# Varying a minibinder against a phage gp6-like head-tail connector protein

The target is a phage gp6-like head-tail connector protein from Alphaproteobacteria: MATLVSLAQVNSALRLDLEGTEPDFSTDERSPDVLLKIKQAEDICLDFIQPKPDPAWTADDAPGRVTAAIIVAVGCLLDESEDSLAMISGLSGVNVDQRNPIAALLWRLRKPSMA

The starting binder has 88 residues: SMGLLAVIAAIVLIAEDGDEEMLEMALEHHPKSVRGKIRKLMKKYVKKLEKAKAEGNLTGNTVVPIYAQLRDEHEEIMKEAEEAAAHN

In silico complex, binder last:
């Protein structure tokens, strides 16, 4: 369930050239996978932000840095190279590198509960 | 390509936070032969994002068209560099 970034926006920003028409691009066999990766990217980015926004953001009011982080994360998930997947896996764990581009975009939105 | 993704992240960080060091980090994802052109590209798009921020429009709805334009120009730079390398 993609709520912050649409399939059409990712298609445009990353120029995937999906076949079919907005919003579903249903004639392109890649569309379900791209949509899944958008949902994964949204979950990854929102899980990195602590606490999550209340009320939850929509596509209209999400900060530009959040939209950028999600798009970059989708790009990494689609690229699937070792470096791209390392950028995704580097967002979890105890030693997140602040120079990770996704982490850097989201860092100022993190509010560690007791830090 | 990691180059484009690094550029998207960097221009947003520069426009939002003034983190100019992110420019050089993004360039490290590019061959040395194109870094001058990529630097100019990034500065152009930082200005566009700074304008959107000043207008209160640095949100998902306003930034996606900017990324699409950026991607087209980035791809042309990388294609030119690849063609030059193939002939050398």
């Amino acid at each position: 369930m993609a709520t912050l970034v649409s399939l059409a926006q990712v298609n445009s920003a990353l120029r995937l050239d999906l076949e079919g028409t907005e919003p579903d691009f249903s004639t392109d066999e890649r569309s379900p996978d791209v949509l899944l990766k958008i949902k994964q990217a949204e979950d990854i980015c929102l899980d990195f932000i602590q606490p999550k926004p209340d009320p939850a953001w929509t596509a209209d009011d999400a900060p530009g840095r959040v939209t950028a982080a999600i798009i970059v994360a989708v790009g990494c998930l689609l690229d699937e190279s070792e470096d791209s997947l390392a950028m995704i896996s580097g967002l979890s764990g105890v030693n997140v590198d602040q120079r990770n581009p996704i982490a850097a975009l989201l860092w100022r939105l993190r509010k560690p509960s007791m830090a | 390509s990691m180059g484009l993704l690094a550029v998207i992240a960097a221009i947003v960080l520069i426009a939002e936070d003034g983190d100019e060091e992110m420019l050089e980090m993004a360039l490290e994802h590019h061959p040395k032969s194109v870094r001058g052109k990529i630097r100019k590209l990034m500065k152009k798009y930082v200005k566009k994002l700074e304008k959107a921020k000043a207008e209160g429009n640095l949100t998902g709805n306003t930034v996606v068209p900017i990324y699409a334009q950026l991607r087209d120009e980035h791809e042309e730079i990388m294609k030119e560099a690849e063609e030059a390398a193939a002939h050398n």

All structures and outcomes here are computed predictions, not laboratory measurements.

Binder helix 1 lies along a mostly nonpolar target surface formed by A68, V72, P101, A104 and L105. At one end, binder M2 meets target D83, S84 and M87; at the other, binder D17 forms salt bridges with target R65 and R108. A binder loop and the start of helix 4 meet target D60 and G64, while binder R71 and D72 reach target R15.

Each variant is compared with the baseline, the best design so far. Swaps always name binder residues.

## L13V and N61H

This variant shows better predicted binding and becomes the baseline. The smaller V13 still rests against target A104 and L105, while H61 gives up a hydrogen bond to target D60. Binder helix 2 gains contacts with target R99, P101 and A104, perhaps because valine makes room, but neither swap is tested alone.

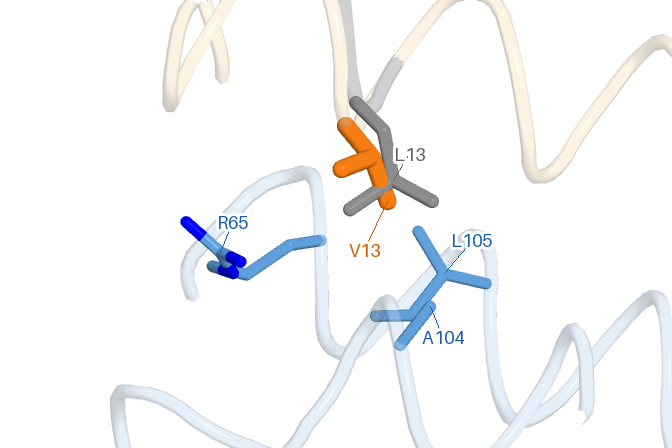
L13V is shown with target R65, A104 and L105, with the old side chain gray, the new one orange and target residues blue. The close-ups each come from a single predicted structure, whose polar contacts are dashed; the text follows the consensus of the predictions, so the two can differ.

## M2L and A84E

With these swaps, binding is expected to stay level, so the baseline stands. L2 keeps methionine's contact with target S84 and adds target D83, to no evident benefit. Binder position 84 stays off the interface.

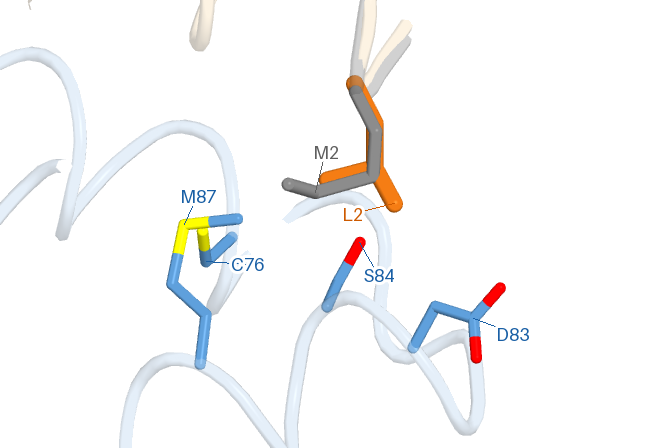
M2L is shown with target C76, D83, S84 and M87.

## D17W, T59L and E75W

The predicted effect is neutral, and the swaps are dropped. W17 lies against target R65 and R108 without salt bridges, W75 loses the bridge to target R15, and L59 only grazes the target. Binder E16 now pairs with target R65, which may compensate.

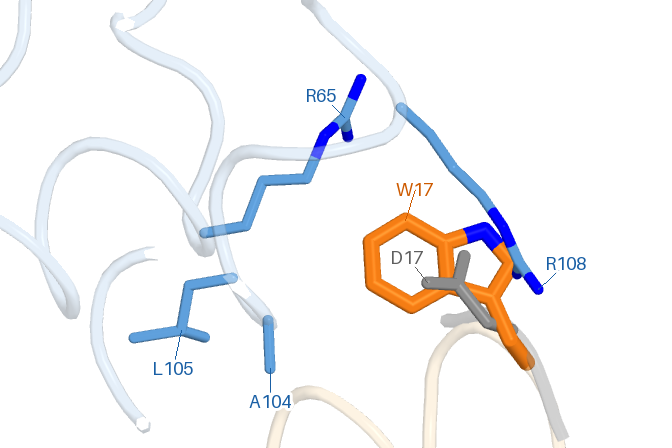
D17W is shown with target R65, A104, L105 and R108.

## D17S and G60N

The modelled interaction suffers, so the baseline stays. N60 trades a backbone hydrogen bond with target A62 for bonds to target L4, Q9 and A59. The small, neutral S17 loses the arginine salt bridges, a plausible cost since binder E16 contacts target R65 without replacing them.

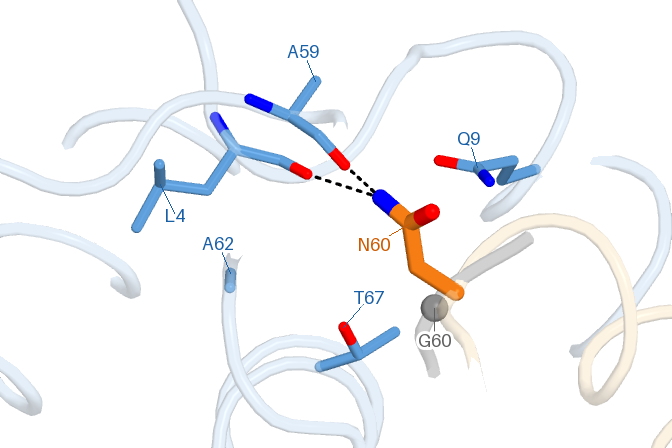
G60N is shown with target L4, Q9, A59, A62 and T67.

## D17L and R71Y

Predicted affinity stays about level with the baseline, which is retained. L17 cannot pair with the target arginines, but binder E16 again bridges to target R65. Y71 keeps contact with target L14 and R15, shedding both arginine's hydrogen bonds and its like charge beside target R15; these effects may cancel.

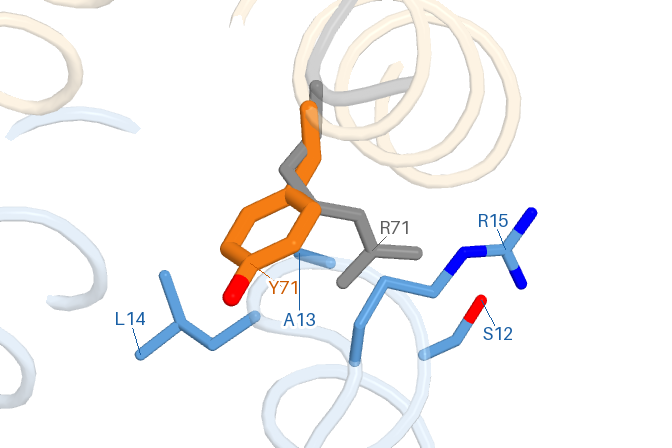
R71Y is shown with target S12, A13, L14 and R15.

## V13W and D72E

This variant's computed binding falls far short of the baseline, and it is discarded. E72 preserves the salt bridge to target R15, whereas W13 keeps target A104 but loses L105. Tryptophan may be too bulky to sit where valine does.

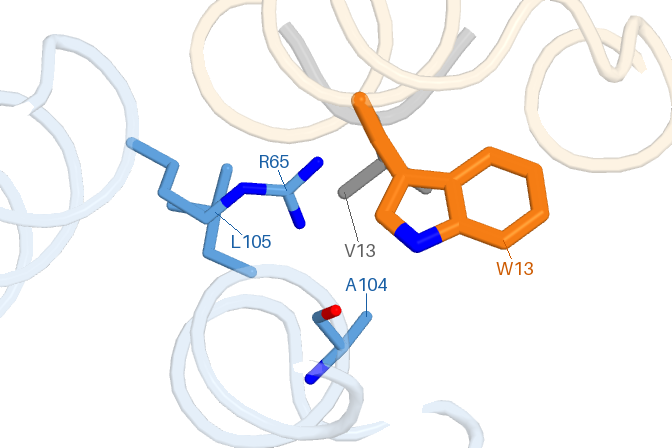
V13W is shown with target R65, A104 and L105.

## M2L, T59V and H61N

This variant shows stronger predicted binding and is the new baseline. V59 settles against target D61, where threonine only skimmed the loop. The restored N61 hydrogen-bonds to target Q9 and D60, including a bond between backbones with the latter. L2 adds target D83, but M2L was neutral alongside A84E, so the gain more likely comes from the other swaps.

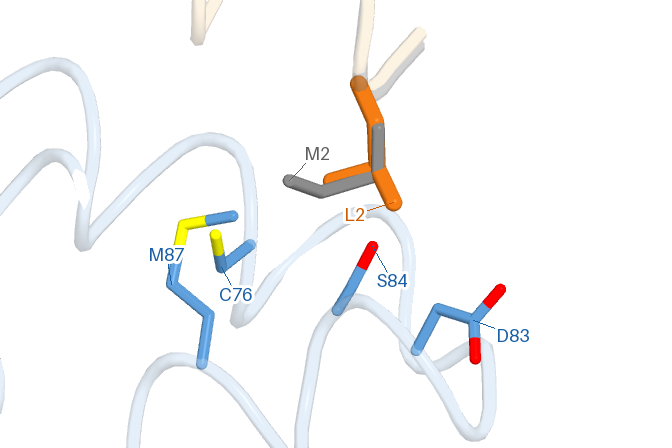
M2L appears beside target C76, D83, S84 and M87.

## A9E and R71H

Binding is expected to decrease sharply, and neither swap is kept. H71 retains contact with target L14 and R15. E9 pushes a longer, charged side chain against nonpolar target P101, A104 and L105, and binder M22 and M25 lose their contacts there, suggesting crowding.

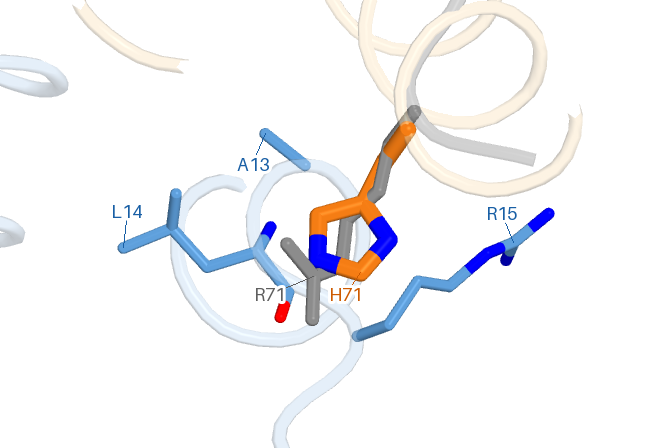
R71H is shown with target A13, L14 and R15.

## V12L, V64E and A68Y

The predicted effect is strongly unfavorable, and the baseline holds. Beforehand, binder V12 nestles among target R65, A68 and L105, binder V64 meets target Q9, and binder A68 brushes target S12 and A13. Every swap adds bulk, but the variant cannot be placed reliably on the target, so no new contacts explain the loss.

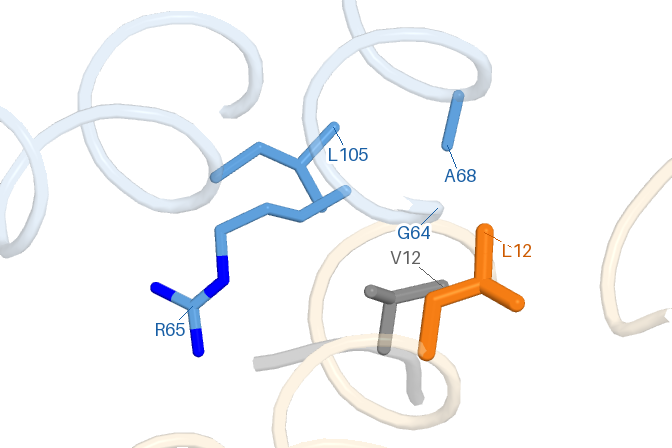
V12L is shown with target G64, R65, A68 and L105.

## E16G and D17W

The modelled interaction suffers badly, and the pair is dropped. W17 again loses the salt bridges to target R65 and R108, and now G16 offers no substitute. Set against the earlier neutral D17W variant, this suggests a nearby acid matters, although glycine may also weaken the helix.

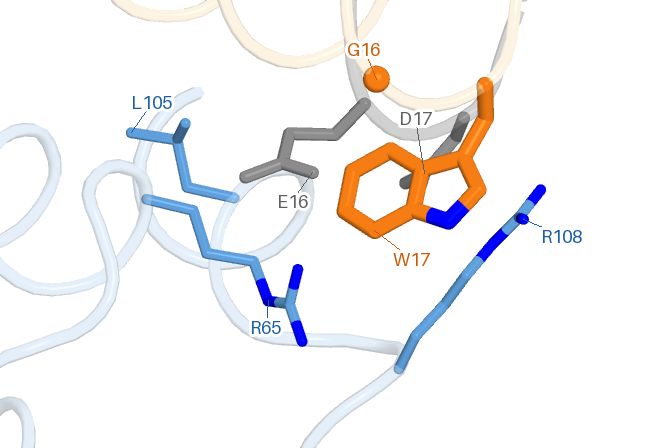
D17W and E16G are shown with target R65, L105 and R108.

## D17E, M25T and R71M

Predicted affinity sinks far below the baseline, which stays. E17 preserves the salt bridges, and M71 still meets target L14 and R15. The shorter T25 loses target P101, and binder E75 no longer pairs with target R15. Either loss could contribute.

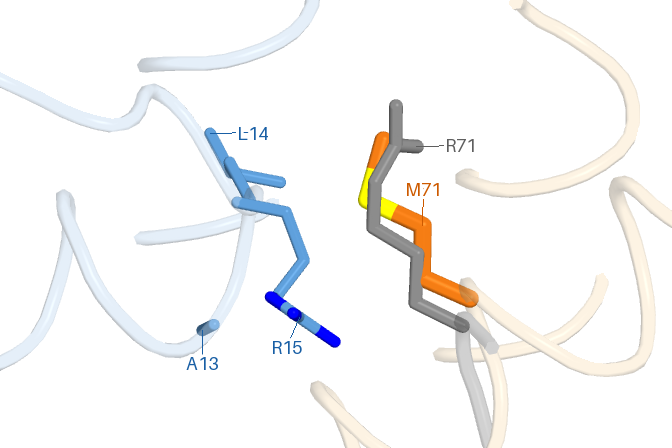
R71M is shown with target A13, L14 and R15.

## L2F, A9S and L58P

This variant greatly underperforms the baseline in computed binding and is set aside. Proline has no backbone NH, and P58 loses the backbone hydrogen bond with target G64. S9 brings a hydroxyl to nonpolar target P101 and L105, while F2 exchanges target S84 for M87. The blame cannot be divided among them.

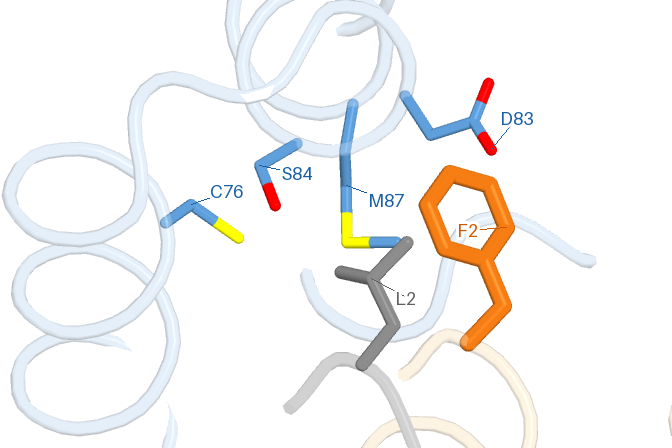
L2F is shown with target C76, D83, S84 and M87.

## L5M, I8Y and L58Y

This variant shows much poorer predicted binding and is not kept. M5 loses target G75 but reaches M87 and P101, and Y8 adds target A68. Meanwhile binder L2 loses its contacts, hinting that the added bulk displaces helix 1. Y58 also forfeits the backbone bond with target G64.

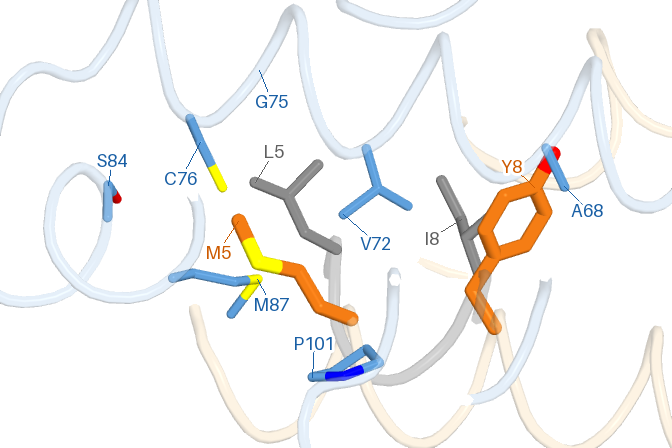
L5M and I8Y are shown with target A68, V72, G75, C76, M87 and P101.

## V12E and Y67L

Binding is expected to increase, and both swaps enter the baseline. E12 keeps valine's contacts, adds target G64 and hydrogen-bonds to the backbone of target R65. Binder E16 also gains a salt bridge and a hydrogen bond with that arginine. L67 has looser contact than tyrosine had with target I71 and loses target A68, so the network around target R65 is the likelier source of the gain, though no variant isolates it.

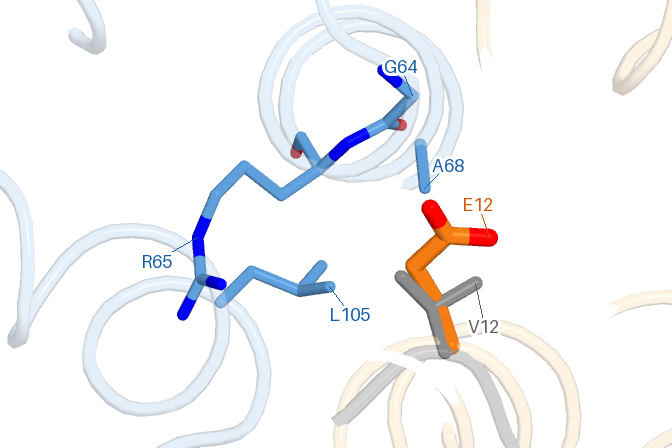
V12E is shown with target G64, R65, A68 and L105.

## E12F, E16D and V64L

The predicted effect is highly unfavorable, leaving the baseline in place. F12 and the shorter D16 both lose their hydrogen bonds to the backbone of target R65, although the salt bridge survives. L64 adds target T67 and I71, but binder V59 and N61 lose contacts with the target loop. Extra nonpolar contact seems a poor exchange for these interactions.

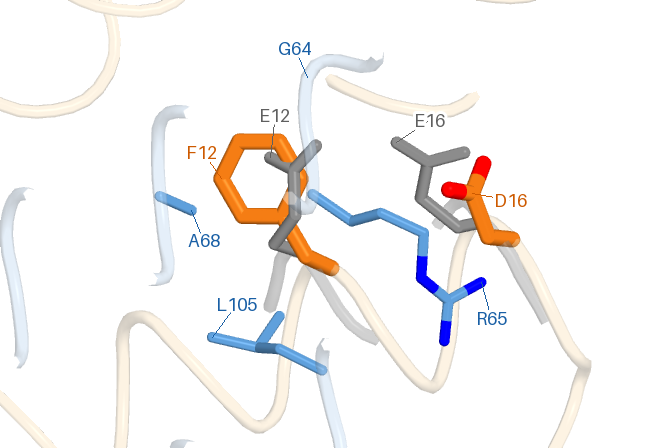
E12F and E16D are shown with target G64, R65, A68 and L105.

## L2V, A9G and D17H

The modelled interaction suffers heavily, and the swaps are dropped. V2 keeps target D83 and S84. G9 lacks the methyl group that sat against target P101 and L105, and H17 has a hydrogen bond to target R65 in place of salt bridges. Both changes plausibly hurt.

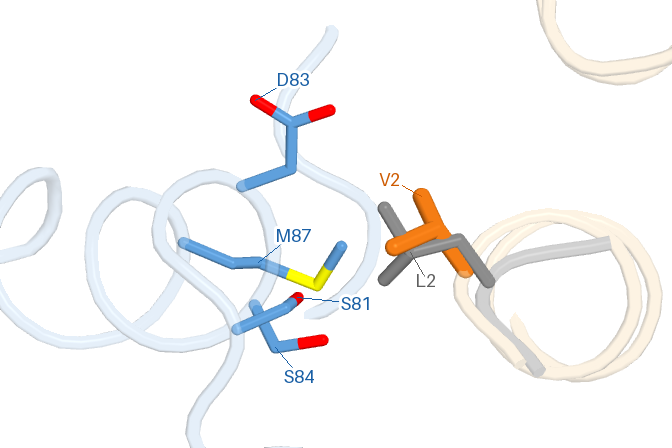
L2V is shown with target S81, D83, S84 and M87.

## V13W and V59N

Predicted affinity drops far below the baseline, which is retained. W13 keeps target A104 and L105 this time, though both variants carrying it fare badly. N59 makes only glancing contact where valine rested on target D61 and A62, and binder L58 and N61 lose their backbone bonds to the target, suggesting a loosened loop.

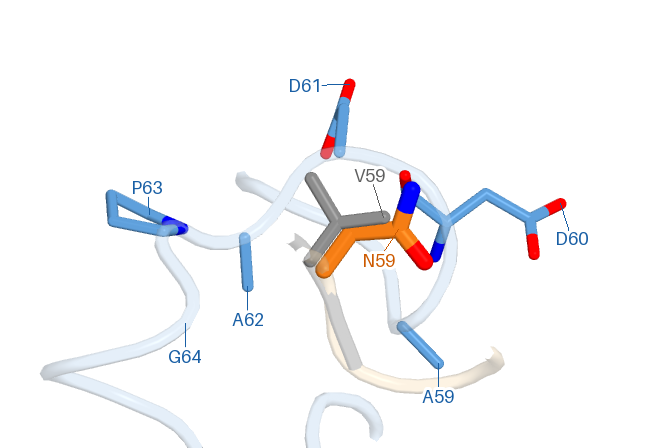
V59N is shown with target residues A59 through G64.

## D17I and E75S

Computed binding trails the baseline by a wide margin, so neither swap stays. Binder position 75 makes no lasting contact before or after. I17 touches target R108 but loses the salt bridges, and binder E16 also releases target R65. Unlike in the D17L variant, nothing appears to compensate.

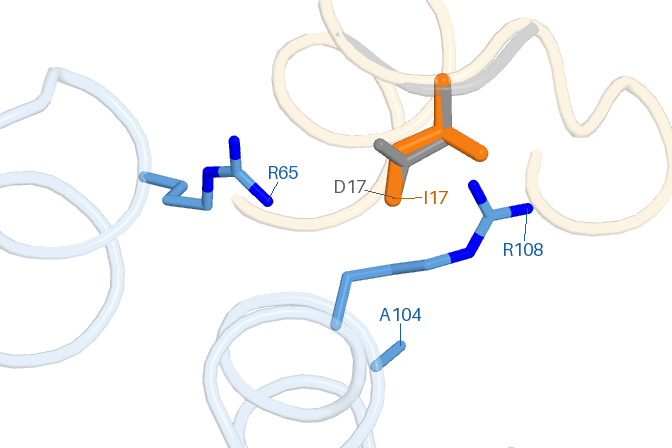
D17I is shown with target R65, A104 and R108.

## L2H and R71D

This variant shows far weaker predicted binding and is discarded. H2 loses target D83 and S84, and D71 loses target R15. Aspartate might seem a natural partner for that arginine, but no salt bridge forms, perhaps because the side chain is too short.

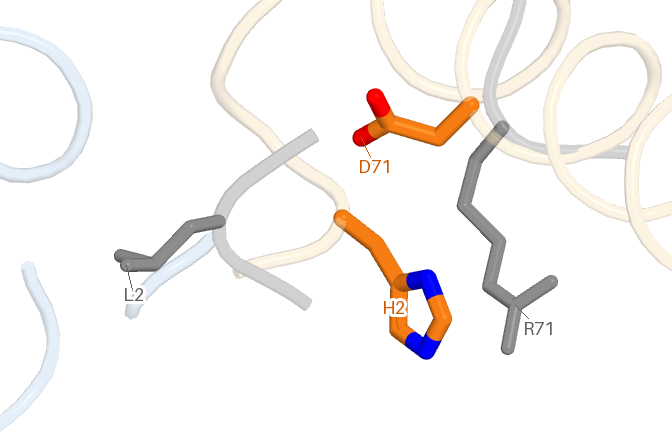
L2H and R71D are shown with the old binder laid onto the new pose and no target residue near enough to draw.

## The final design and what the target favors

The best design is the V12E and Y67L variant, which is predicted to bind far better than the start. Altogether it carries M2L, V12E, L13V, T59V and Y67L.

Its sequence is: SLGLLAVIAAIEVIAEDGDEEMLEMALEHHPKSVRGKIRKLMKKYVKKLEKAKAEGNLVGNTVVPILAQLRDEHEEIMKEAEEAAAHN

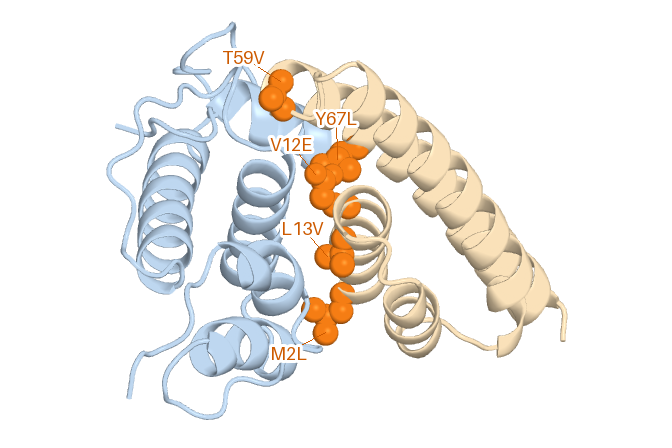
The final complex has the target in pale blue, the binder in pale orange and side chains that differ from the start as orange spheres.

Along binder helix 1, the predictions favor modestly sized nonpolar side chains: L2, L5, I8, A9 and V13, supported by M22 and M25 from helix 2. Variants with tryptophan at 13, or with glutamate, serine or glycine at 9, all fare badly, though always alongside other swaps.

Around target R65 and R108, they favor acids. Glutamates at binder positions 12 and 16 reach the backbone of target R65, and binder D17 pairs with both arginines. Losing the charge at 17 appears tolerable only when binder E16 bridges to target R65.

Along target D60 to G64, they favor the backbone hydrogen bonds of binder L58, G60 and N61, with valine at 59. Proline or tyrosine at 58 and asparagine at 59 accompany the loss of such bonds and look best avoided. On helix 4, the favored design keeps binder V64 against target Q9, and the long R71 and acidic D72 beside target R15, where aspartate at 71 loses contact.